Binder substitutions against a bacterial GCN5-related N-acetyltransferase

This site on a bacterial GCN5-related N-acetyltransferase posed a mixed chemical problem: a binder had to satisfy the backbone hydrogen bonds of exposed strands, cover aromatic and aliphatic side chains, and accommodate a lysine-rich rim. The starting design was a 92-residue minibinder. All structures and binding effects described here were computed, not measured.

Target: MLPTIRKATTGDISQIVDFQMNMALETERLELNRDILTAGVTNVLTGDRGASYYMAEIEGTLAGMLMITLEWSDWRNGWVWWIQSVYTRPEFRGKGLYKMLYSHIVNLAEKSEEVSGIRLYVDKTNTSAQKVYKTLGMNGDHYLVYEWMKG

Starting design: GIDFSGLTDEDRARIAEVMQAAEAAADDDSSGSGYVVYDASELTDAKLDAFYEEKGLSPVAADVWEDIMFSSIFSPPAISEEIWDEALDELL

A model of the two together, with the target as the first chain:
């Protein structure tokens, strides 16, 4: 059965929160504060926070999600979309969901005259992802990411 | 997990060659903290099709490679490494 991809609605808040909690535990061994996260997800879905979620469904079951955020590039007079989170439930992995979520975003970006590109961060410890990008001839050496986080 | 059941022996060898070449070319600096930024818009259907033709991947092999590739890119680091390593072990 083929999955369907759709933009998230406010009815998806609790599932998005669950997906983000699970992703953070799996990737960072980090338990996110659920109240803060719920407020953050709600603000994305009900306000103008420059972000969107996309949900993958298989026969009425939410199997995964992808989040993007928007960055305005004055040099390009256009938006750069950042893929921030991609998560699939373990039982649905290896079934093409990641490609379907990604391809959906690429298709939306290609149809939008105001979108100049798509970027993503790869954790330096994710050597498998870096091997893939190098195999495809892609280069991640253009920028270093430095952070100062309040708190 | 990733479904390897439709692959011929040649399909398996071709995918393994791609993965092993990537391993040999890897410049692993995982001791550093931080992130690397990629232009994901370059990962288009056209670029992937050209890659499959260059590497001689059959349609079935390309589908399996895509599962490995996208799972490796978008899974958490520890899971990505597990996926990559288990796939290579399966194919060899």
């Amino acid at each position: 059965m083929l999955p369907t991809i759709r933009k998230a609605t406010t009815g998806d808040i609790s599932q998005i929160v669950d997906f983000q909690m699970n992703m953070a535990l799996e990737t960072e061994r980090l338990e996110l504060n659920r109240d803060i996260l719920t407020a953050g997800v709600t603000n994305v879905l009900t306000g103008d926070r420059g972000a969107s979620y996309y949900m993958a469904e298989i026969e009425g079951t939410l199997a995964g999600m992808l989040m993007i955020t928007l960055e305005w590039s004055d040099w390009r007079n256009g938006w750069v979309w950042w893929i921030q989170s991609v998560y699939t439930r373990p039982e649905f992995r290896g079934k093409g969901l990641y490609k379907m979520l990604y391809s959906h975003i690429v298709n939306l970006a290609e149809k939008s005259e105001e979108v100049s590109g798509i970027r993503l961060y790869v954790d330096k410890t994710n050597t498998s992802a870096q091997k893939v990008y190098k195999t495809l001839g892609m280069n991640g050496d253009h920028y270093l990411v430095y952070e100062w986080m309040k708190g | 997990g990733i479904d390897f059941s439709g692959l011929t022996d040649e399909d398996r060898a071709r995918i393994a060659e791609v993965m092993q070449a990537a391993e040999a070319a890897a410049d692993d600096d995982s001791s550093g903290s931080g992130y690397v930024v990629y232009d994901a818009s370059e990962l288009t259907d056209a670029k992937l099709d050209a890659f499959y033709e260059e590497k001689g991947l059959s349609p079935v092999a390309a589908d399996v490679w895509e599962d490995i590739m996208f799972s490796s890119i978008f899974s958490p680091p520890a899971i990505s490494e597990e996926i990559w390593d288990e796939a290579l072990d399966e194919l060899l």

The binder laid a strand along target residues Leu120 to Lys124 and set its third helix against the target helices bearing Tyr98 and Val132. Substitutions were made in the binder, and each variant was built from and compared with the incumbent, the best design up to that point.

Gly34 to Asn with Pro76 to Gln left predicted affinity about the same, and neither was kept. Both positions lay in loops. Residue 34 held its hydrogen bond to target Lys124, which needed only backbone atoms. Gln76 touched target Met23 as well as Thr27, which the proline had already reached, with no evident net benefit.

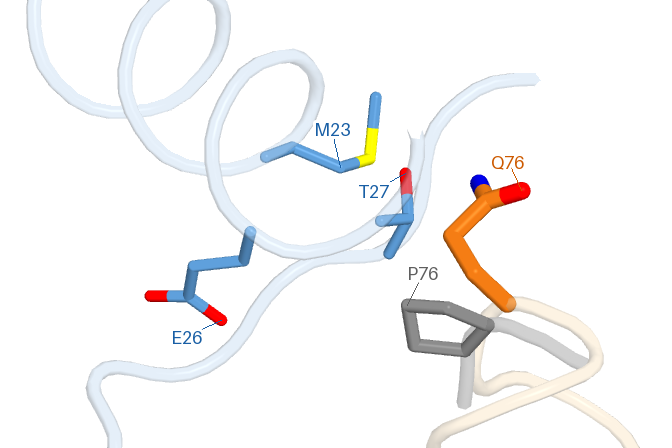
Pro76 to Gln beside target Met23, Glu26 and Thr27, with the old side chain gray, the new one orange and target residues blue. In every panel, a dashed line is a polar contact in that particular model; the description keeps to bonds found in a majority of the models.

Ala78 to Glu, in the fourth helix, was expected to enhance affinity and was carried forward. The alanine had made no lasting contact, whereas the longer, negatively charged glutamate formed a salt bridge with target Arg29, the likely source of the gain.

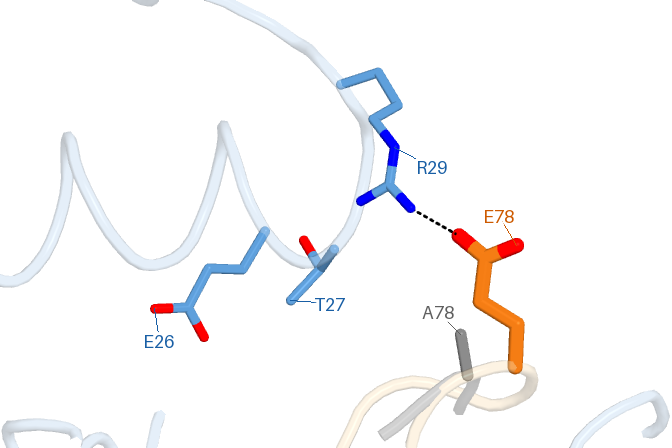
Ala78 to Glu near target Glu26, Thr27 and Arg29.

Phe51 to Gln with Phe70 to Arg brought a large predicted loss and was discarded. Phe51, in the second helix, had covered target Thr135 and Leu136, while Phe70, in the third, had lain against target Tyr98, Lys99 and Tyr102. The variant could not be placed reliably on the target. Removing aromatic cover and putting a positive charge near a lysine were both plausible causes.

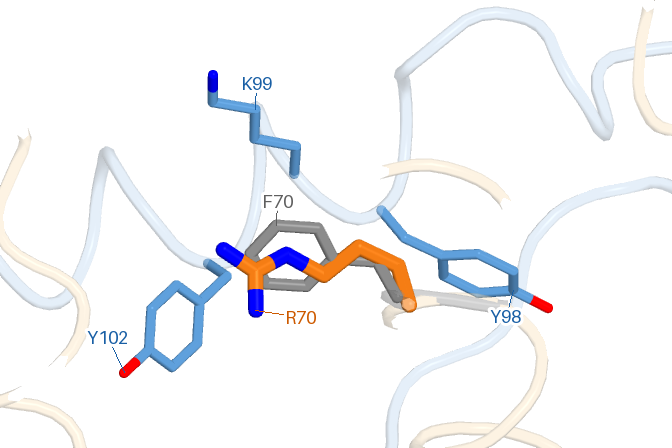
Phe70 to Arg, overlaid on the earlier design's pose, with target Tyr98, Lys99 and Tyr102.

Ala26 to Tyr, in the loop after the first helix, increased predicted affinity and joined the incumbent. Alanine had reached only target Lys131; tyrosine extended over Thr127 and Gln130 too. A broad ring with a polar tip probably suited this partly exposed helix face.

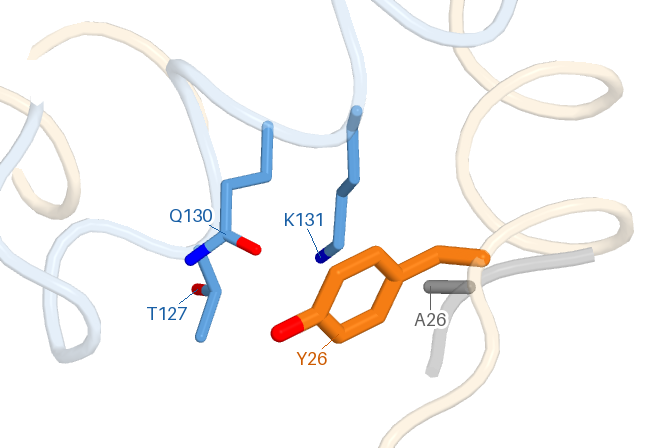
Ala26 to Tyr against target Thr127, Gln130 and Lys131.

Glu23 to Phe with Glu66 to Ile made a poorer predicted binder and was dropped. In the first helix, Phe23 touched target Lys131 as the glutamate had. In the third, Ile66 still met target Lys99 but could not form the salt bridge. That lost charge pair may have mattered, although binder Phe74 also slipped away from target Tyr98 and Leu120.

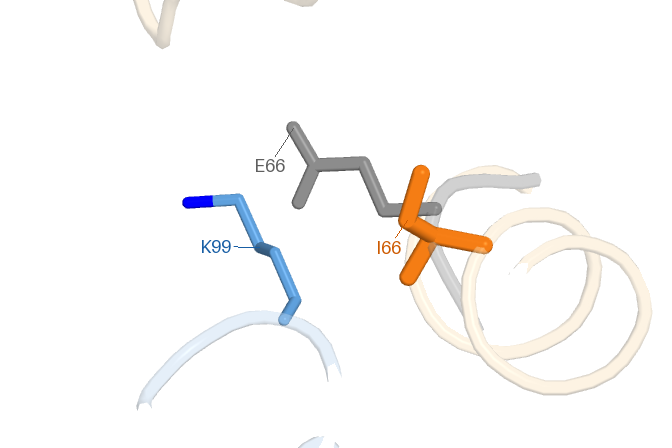
Glu66 to Ile beside target Lys99.

Ala40 to Lys with Thr44 to Ile was computed to be strongly unfavorable and was set aside. Both lay in the loop after the binder's strand. Thr44 had no stable contact, but Ala40 had nestled among target Tyr102, Ile118 and Leu120, with backbone hydrogen bonds to Tyr102 and Ile118. No dependable binding arrangement emerged for the variant. Burying a charge in that nonpolar pocket was the likelier cause, though neither substitution was tested alone.

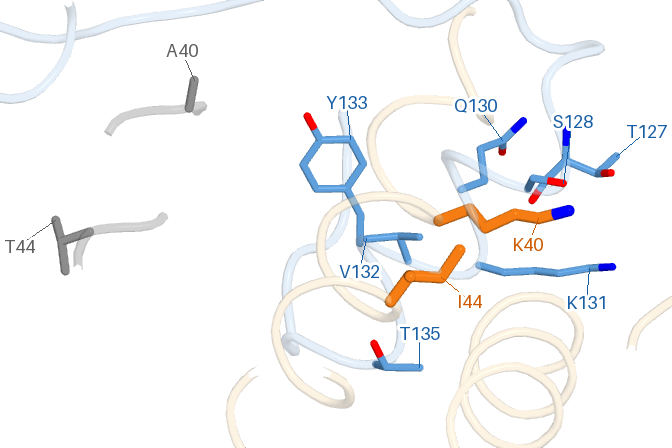
Ala40 to Lys and Thr44 to Ile, overlaid on the earlier design's pose, with target residues including Lys131, Val132, Tyr133 and Thr135.

Asp3 to Thr with Phe70 to Glu decreased predicted affinity, so the incumbent stood. Near the N-terminus, Thr3 lost the aspartate's faint contact with target Gly94. Glu70 hydrogen-bonded to the backbone of target Gly94 and Gly96 and still touched Tyr98, but left Lys99 and Tyr102. The binder's strand also lost backbone bonds to target Asp141 and Tyr143. The new polar contacts apparently did not repay these losses.

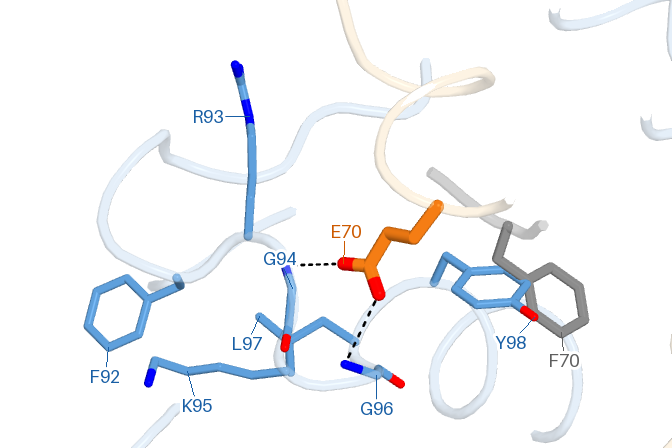
Phe70 to Glu near target Gly94, Lys95, Gly96 and Tyr98.

Glu42 to Asn, in the loop after the strand, had no appreciable predicted effect and was not retained. Glutamate had rested against target Met138, which the shorter asparagine only grazed, suggesting that this contact contributed little.

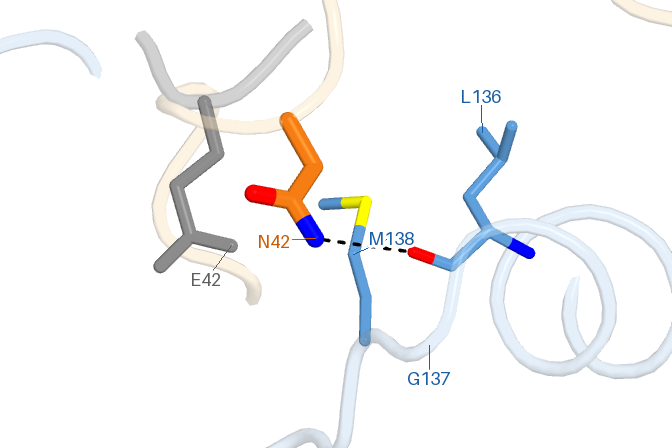
Glu42 to Asn near target Leu136, Gly137 and Met138.

Tyr35 to His, in the strand, was expected to reduce affinity and was rejected. Histidine preserved the backbone bond to target Tyr143 and the contacts with Tyr121, Val122 and Val145, but no longer reached Asp123. The smaller, more polar ring probably covered this surface less well.

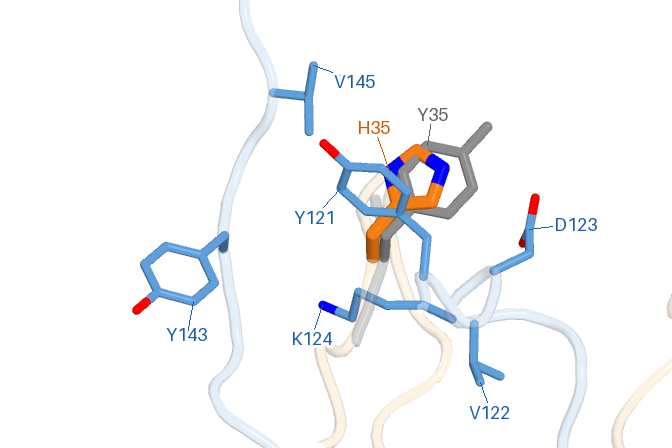
Tyr35 to His among target Tyr121, Val122, Asp123, Tyr143 and Val145.

Predicted affinity held roughly level with Asp67 to Asn and Glu81 to Asp, and the incumbent stayed. In the third helix, Asn67 kept the hydrogen bond to the backbone of target Gly96 but lost contact with Gly94. In the fourth, Asp81 hydrogen-bonded to target Thr127 and Ser128, where glutamate had only skimmed Ser128. Such exposed bonds may gain little over bonds to water.

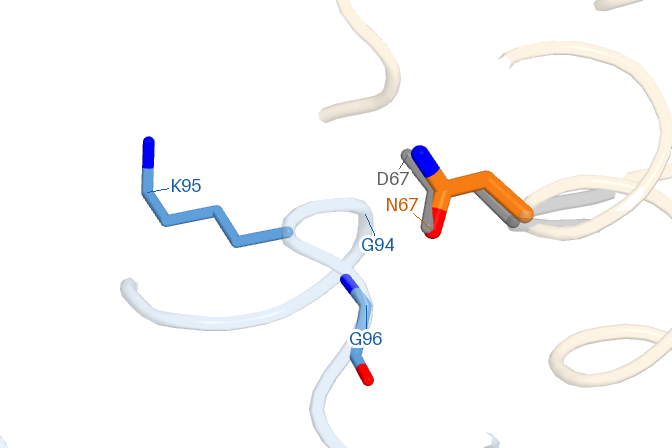
Asp67 to Asn beside target Gly94, Lys95 and Gly96.

Ile2 to Ser, in the N-terminal loop, gave a predicted loss and was not adopted. Serine gave up a marginal contact with target Gly94, and binder Ala40 no longer lay snugly against target Tyr102. These small changes did not clearly explain the result.

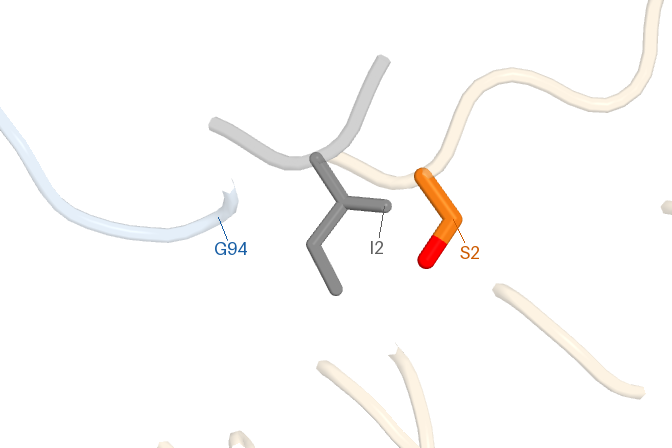
Ile2 to Ser near target Gly94.

Asp3 to Leu, next door, was computed to be unfavorable and was discarded. Leucine found no partner in place of the fleeting contact with target Gly94, while binder Tyr26 and Tyr38 lost target Gln130 and Met138, respectively. Any effect was probably indirect. The result also meant that the earlier loss with Thr3 and Glu70 could not be assigned to position 70 alone.

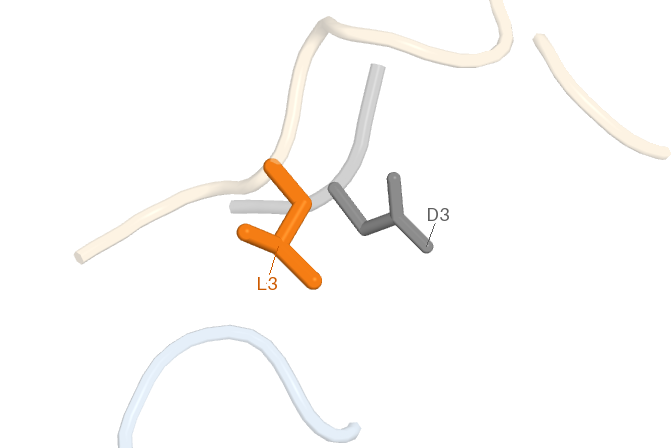
Asp3 to Leu, with no target residue close enough to be drawn.

With Ile2 to Leu and Ile73 to Val, predicted affinity decreased sharply, and both were dropped. Leu2 did not maintain the slight contact with target Gly94. Val73, in the third helix, met target Ala129, Val132 and Tyr133 just as isoleucine had, but binder Ser71 and Phe74 lost target Tyr98 and Leu120, respectively. A smaller side chain may have loosened the helix's fit, though position 2 had also proved sensitive and the contacts hardly accounted for so large a drop.

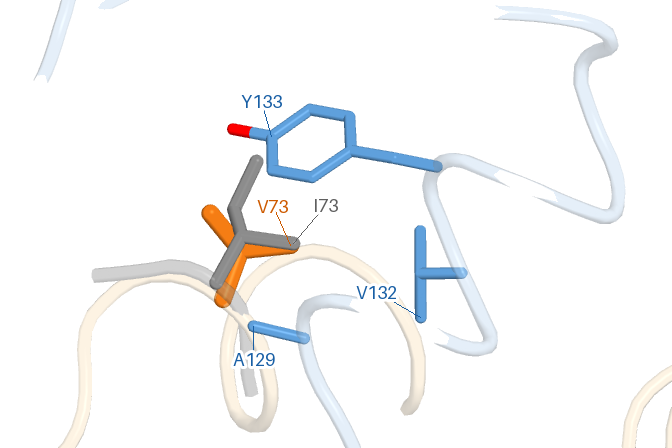
Ile73 to Val against target Ala129, Val132 and Tyr133.

Ser30 to Glu with Ser72 to Val yielded a better predicted binder, which became the incumbent. At loop position 30, where serine had no consistent partner, glutamate formed a salt bridge with target Lys134 and touched His142. In the third helix, valine sat firmly against target Ser128, Ala129 and Val132, which serine had only brushed. Either the charge pair or the nonpolar fit could have helped.

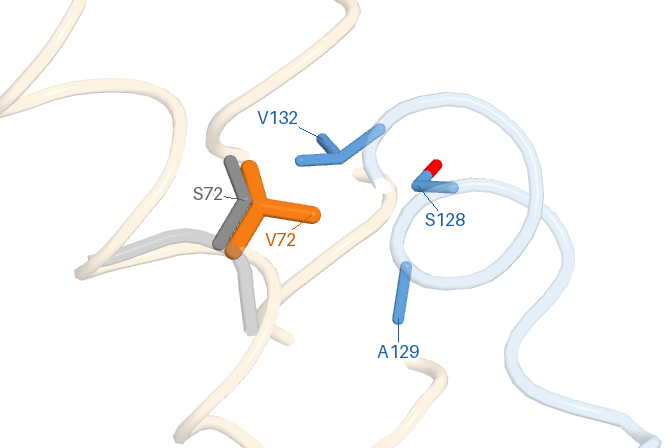
Ser72 to Val against target Ser128, Ala129 and Val132.

Ala40 to Leu with Asp67 to Asn produced a predicted gain, and both were carried forward. Leu40 kept the alanine's backbone bonds and pocket contacts and reached on to target Tyr133. Asn67 hydrogen-bonded to the backbone of target Gly94 and Gly96, a loop that aspartate had scarcely engaged in this incumbent. The binder's N-terminus also settled against target Arg93 and Gly94. Since Asn67 had appeared in a neutral variant before, better pocket filling seemed the likelier cause, but it was not isolated.

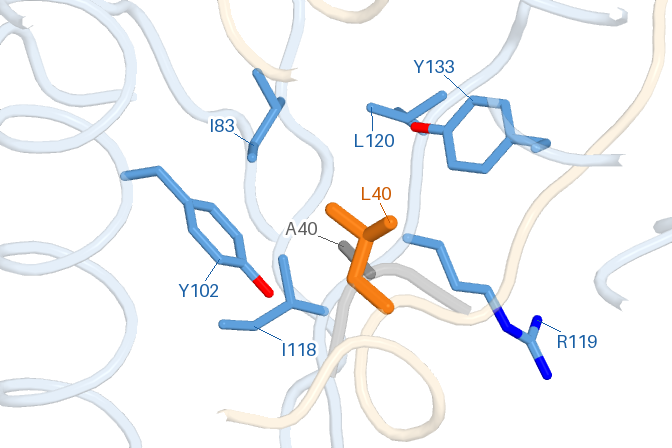
Ala40 to Leu among target Ile83, Tyr102, Ile118, Leu120 and Tyr133.

Pro77 to His, in the fourth helix, was computed to be about neutral and was not kept. Either ring rested on target Asn126. Binder Glu81 gained hydrogen bonds to target Thr127 and Ser128 while binder Ser75 lost its backbone bond to Asn126, possibly an even trade.

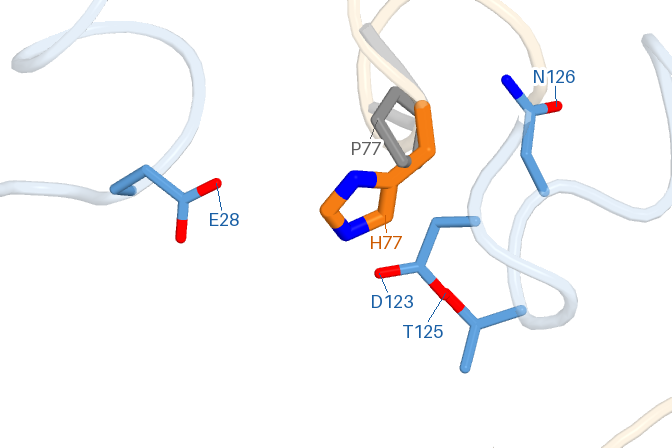
Pro77 to His near target Asp123, Thr125 and Asn126.

Reverting Glu30 to Ser scarcely changed predicted affinity, so glutamate remained. The salt bridge to target Lys134 disappeared, and serine only grazed target Lys124 and Thr127. The bridge thus seemed dispensable, pointing to Val72 as the main source of the earlier joint gain.

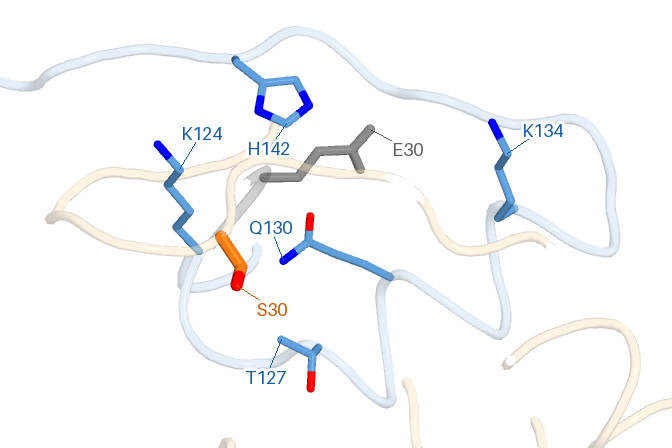
Glu30 to Ser near target Lys124, Thr127 and Lys134.

The best design overall carried Ala26 to Tyr, Ser30 to Glu, Ala40 to Leu, Asp67 to Asn, Ser72 to Val and Ala78 to Glu. It was a far better predicted binder than the start, with a confidently modelled interface, although the bridge from Glu78 to target Arg29 was no longer among its steady contacts.

Final design: GIDFSGLTDEDRARIAEVMQAAEAAYDDDESGSGYVVYDLSELTDAKLDAFYEEKGLSPVAADVWENIMFSVIFSPPEISEEIWDEALDELL

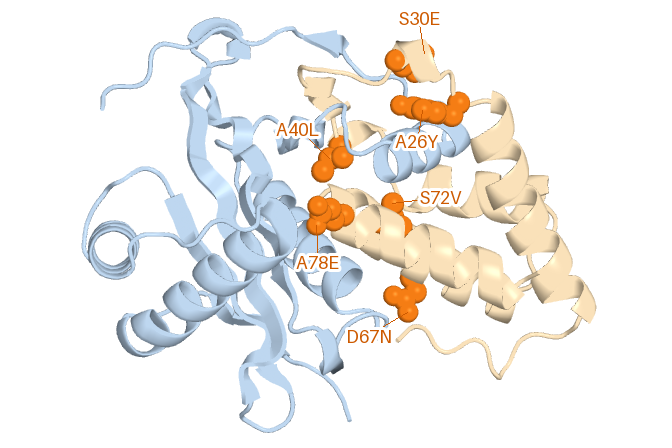
The whole final complex, with the target pale blue, the binder pale orange and side chains that differ from the start as orange spheres.

The predictions favored a binder whose strand paired with the target backbone on both sides, with Tyr35 over target Tyr121 and Val145, and nonpolar Leu40 in the pocket by target Tyr102, Leu120 and Tyr133. They favored a hydrophobic helical face: binder Phe70 and Phe74 at target Tyr98 and Tyr102, and Val72 and Ile73 at target Val132, supported by binder Phe51 over target Leu136. At the rim they favored binder Tyr26 along target Lys131 and acidic side chains at 78 and probably 66, while the polar exchanges at 30, 42 and 81 appeared to matter little. The changes to avoid, several inferred only from paired substitutions, were charge at binder positions 40 or 70, a polar residue at 51, smaller side chains at 35 or 73, and replacement of Ile2 or Asp3.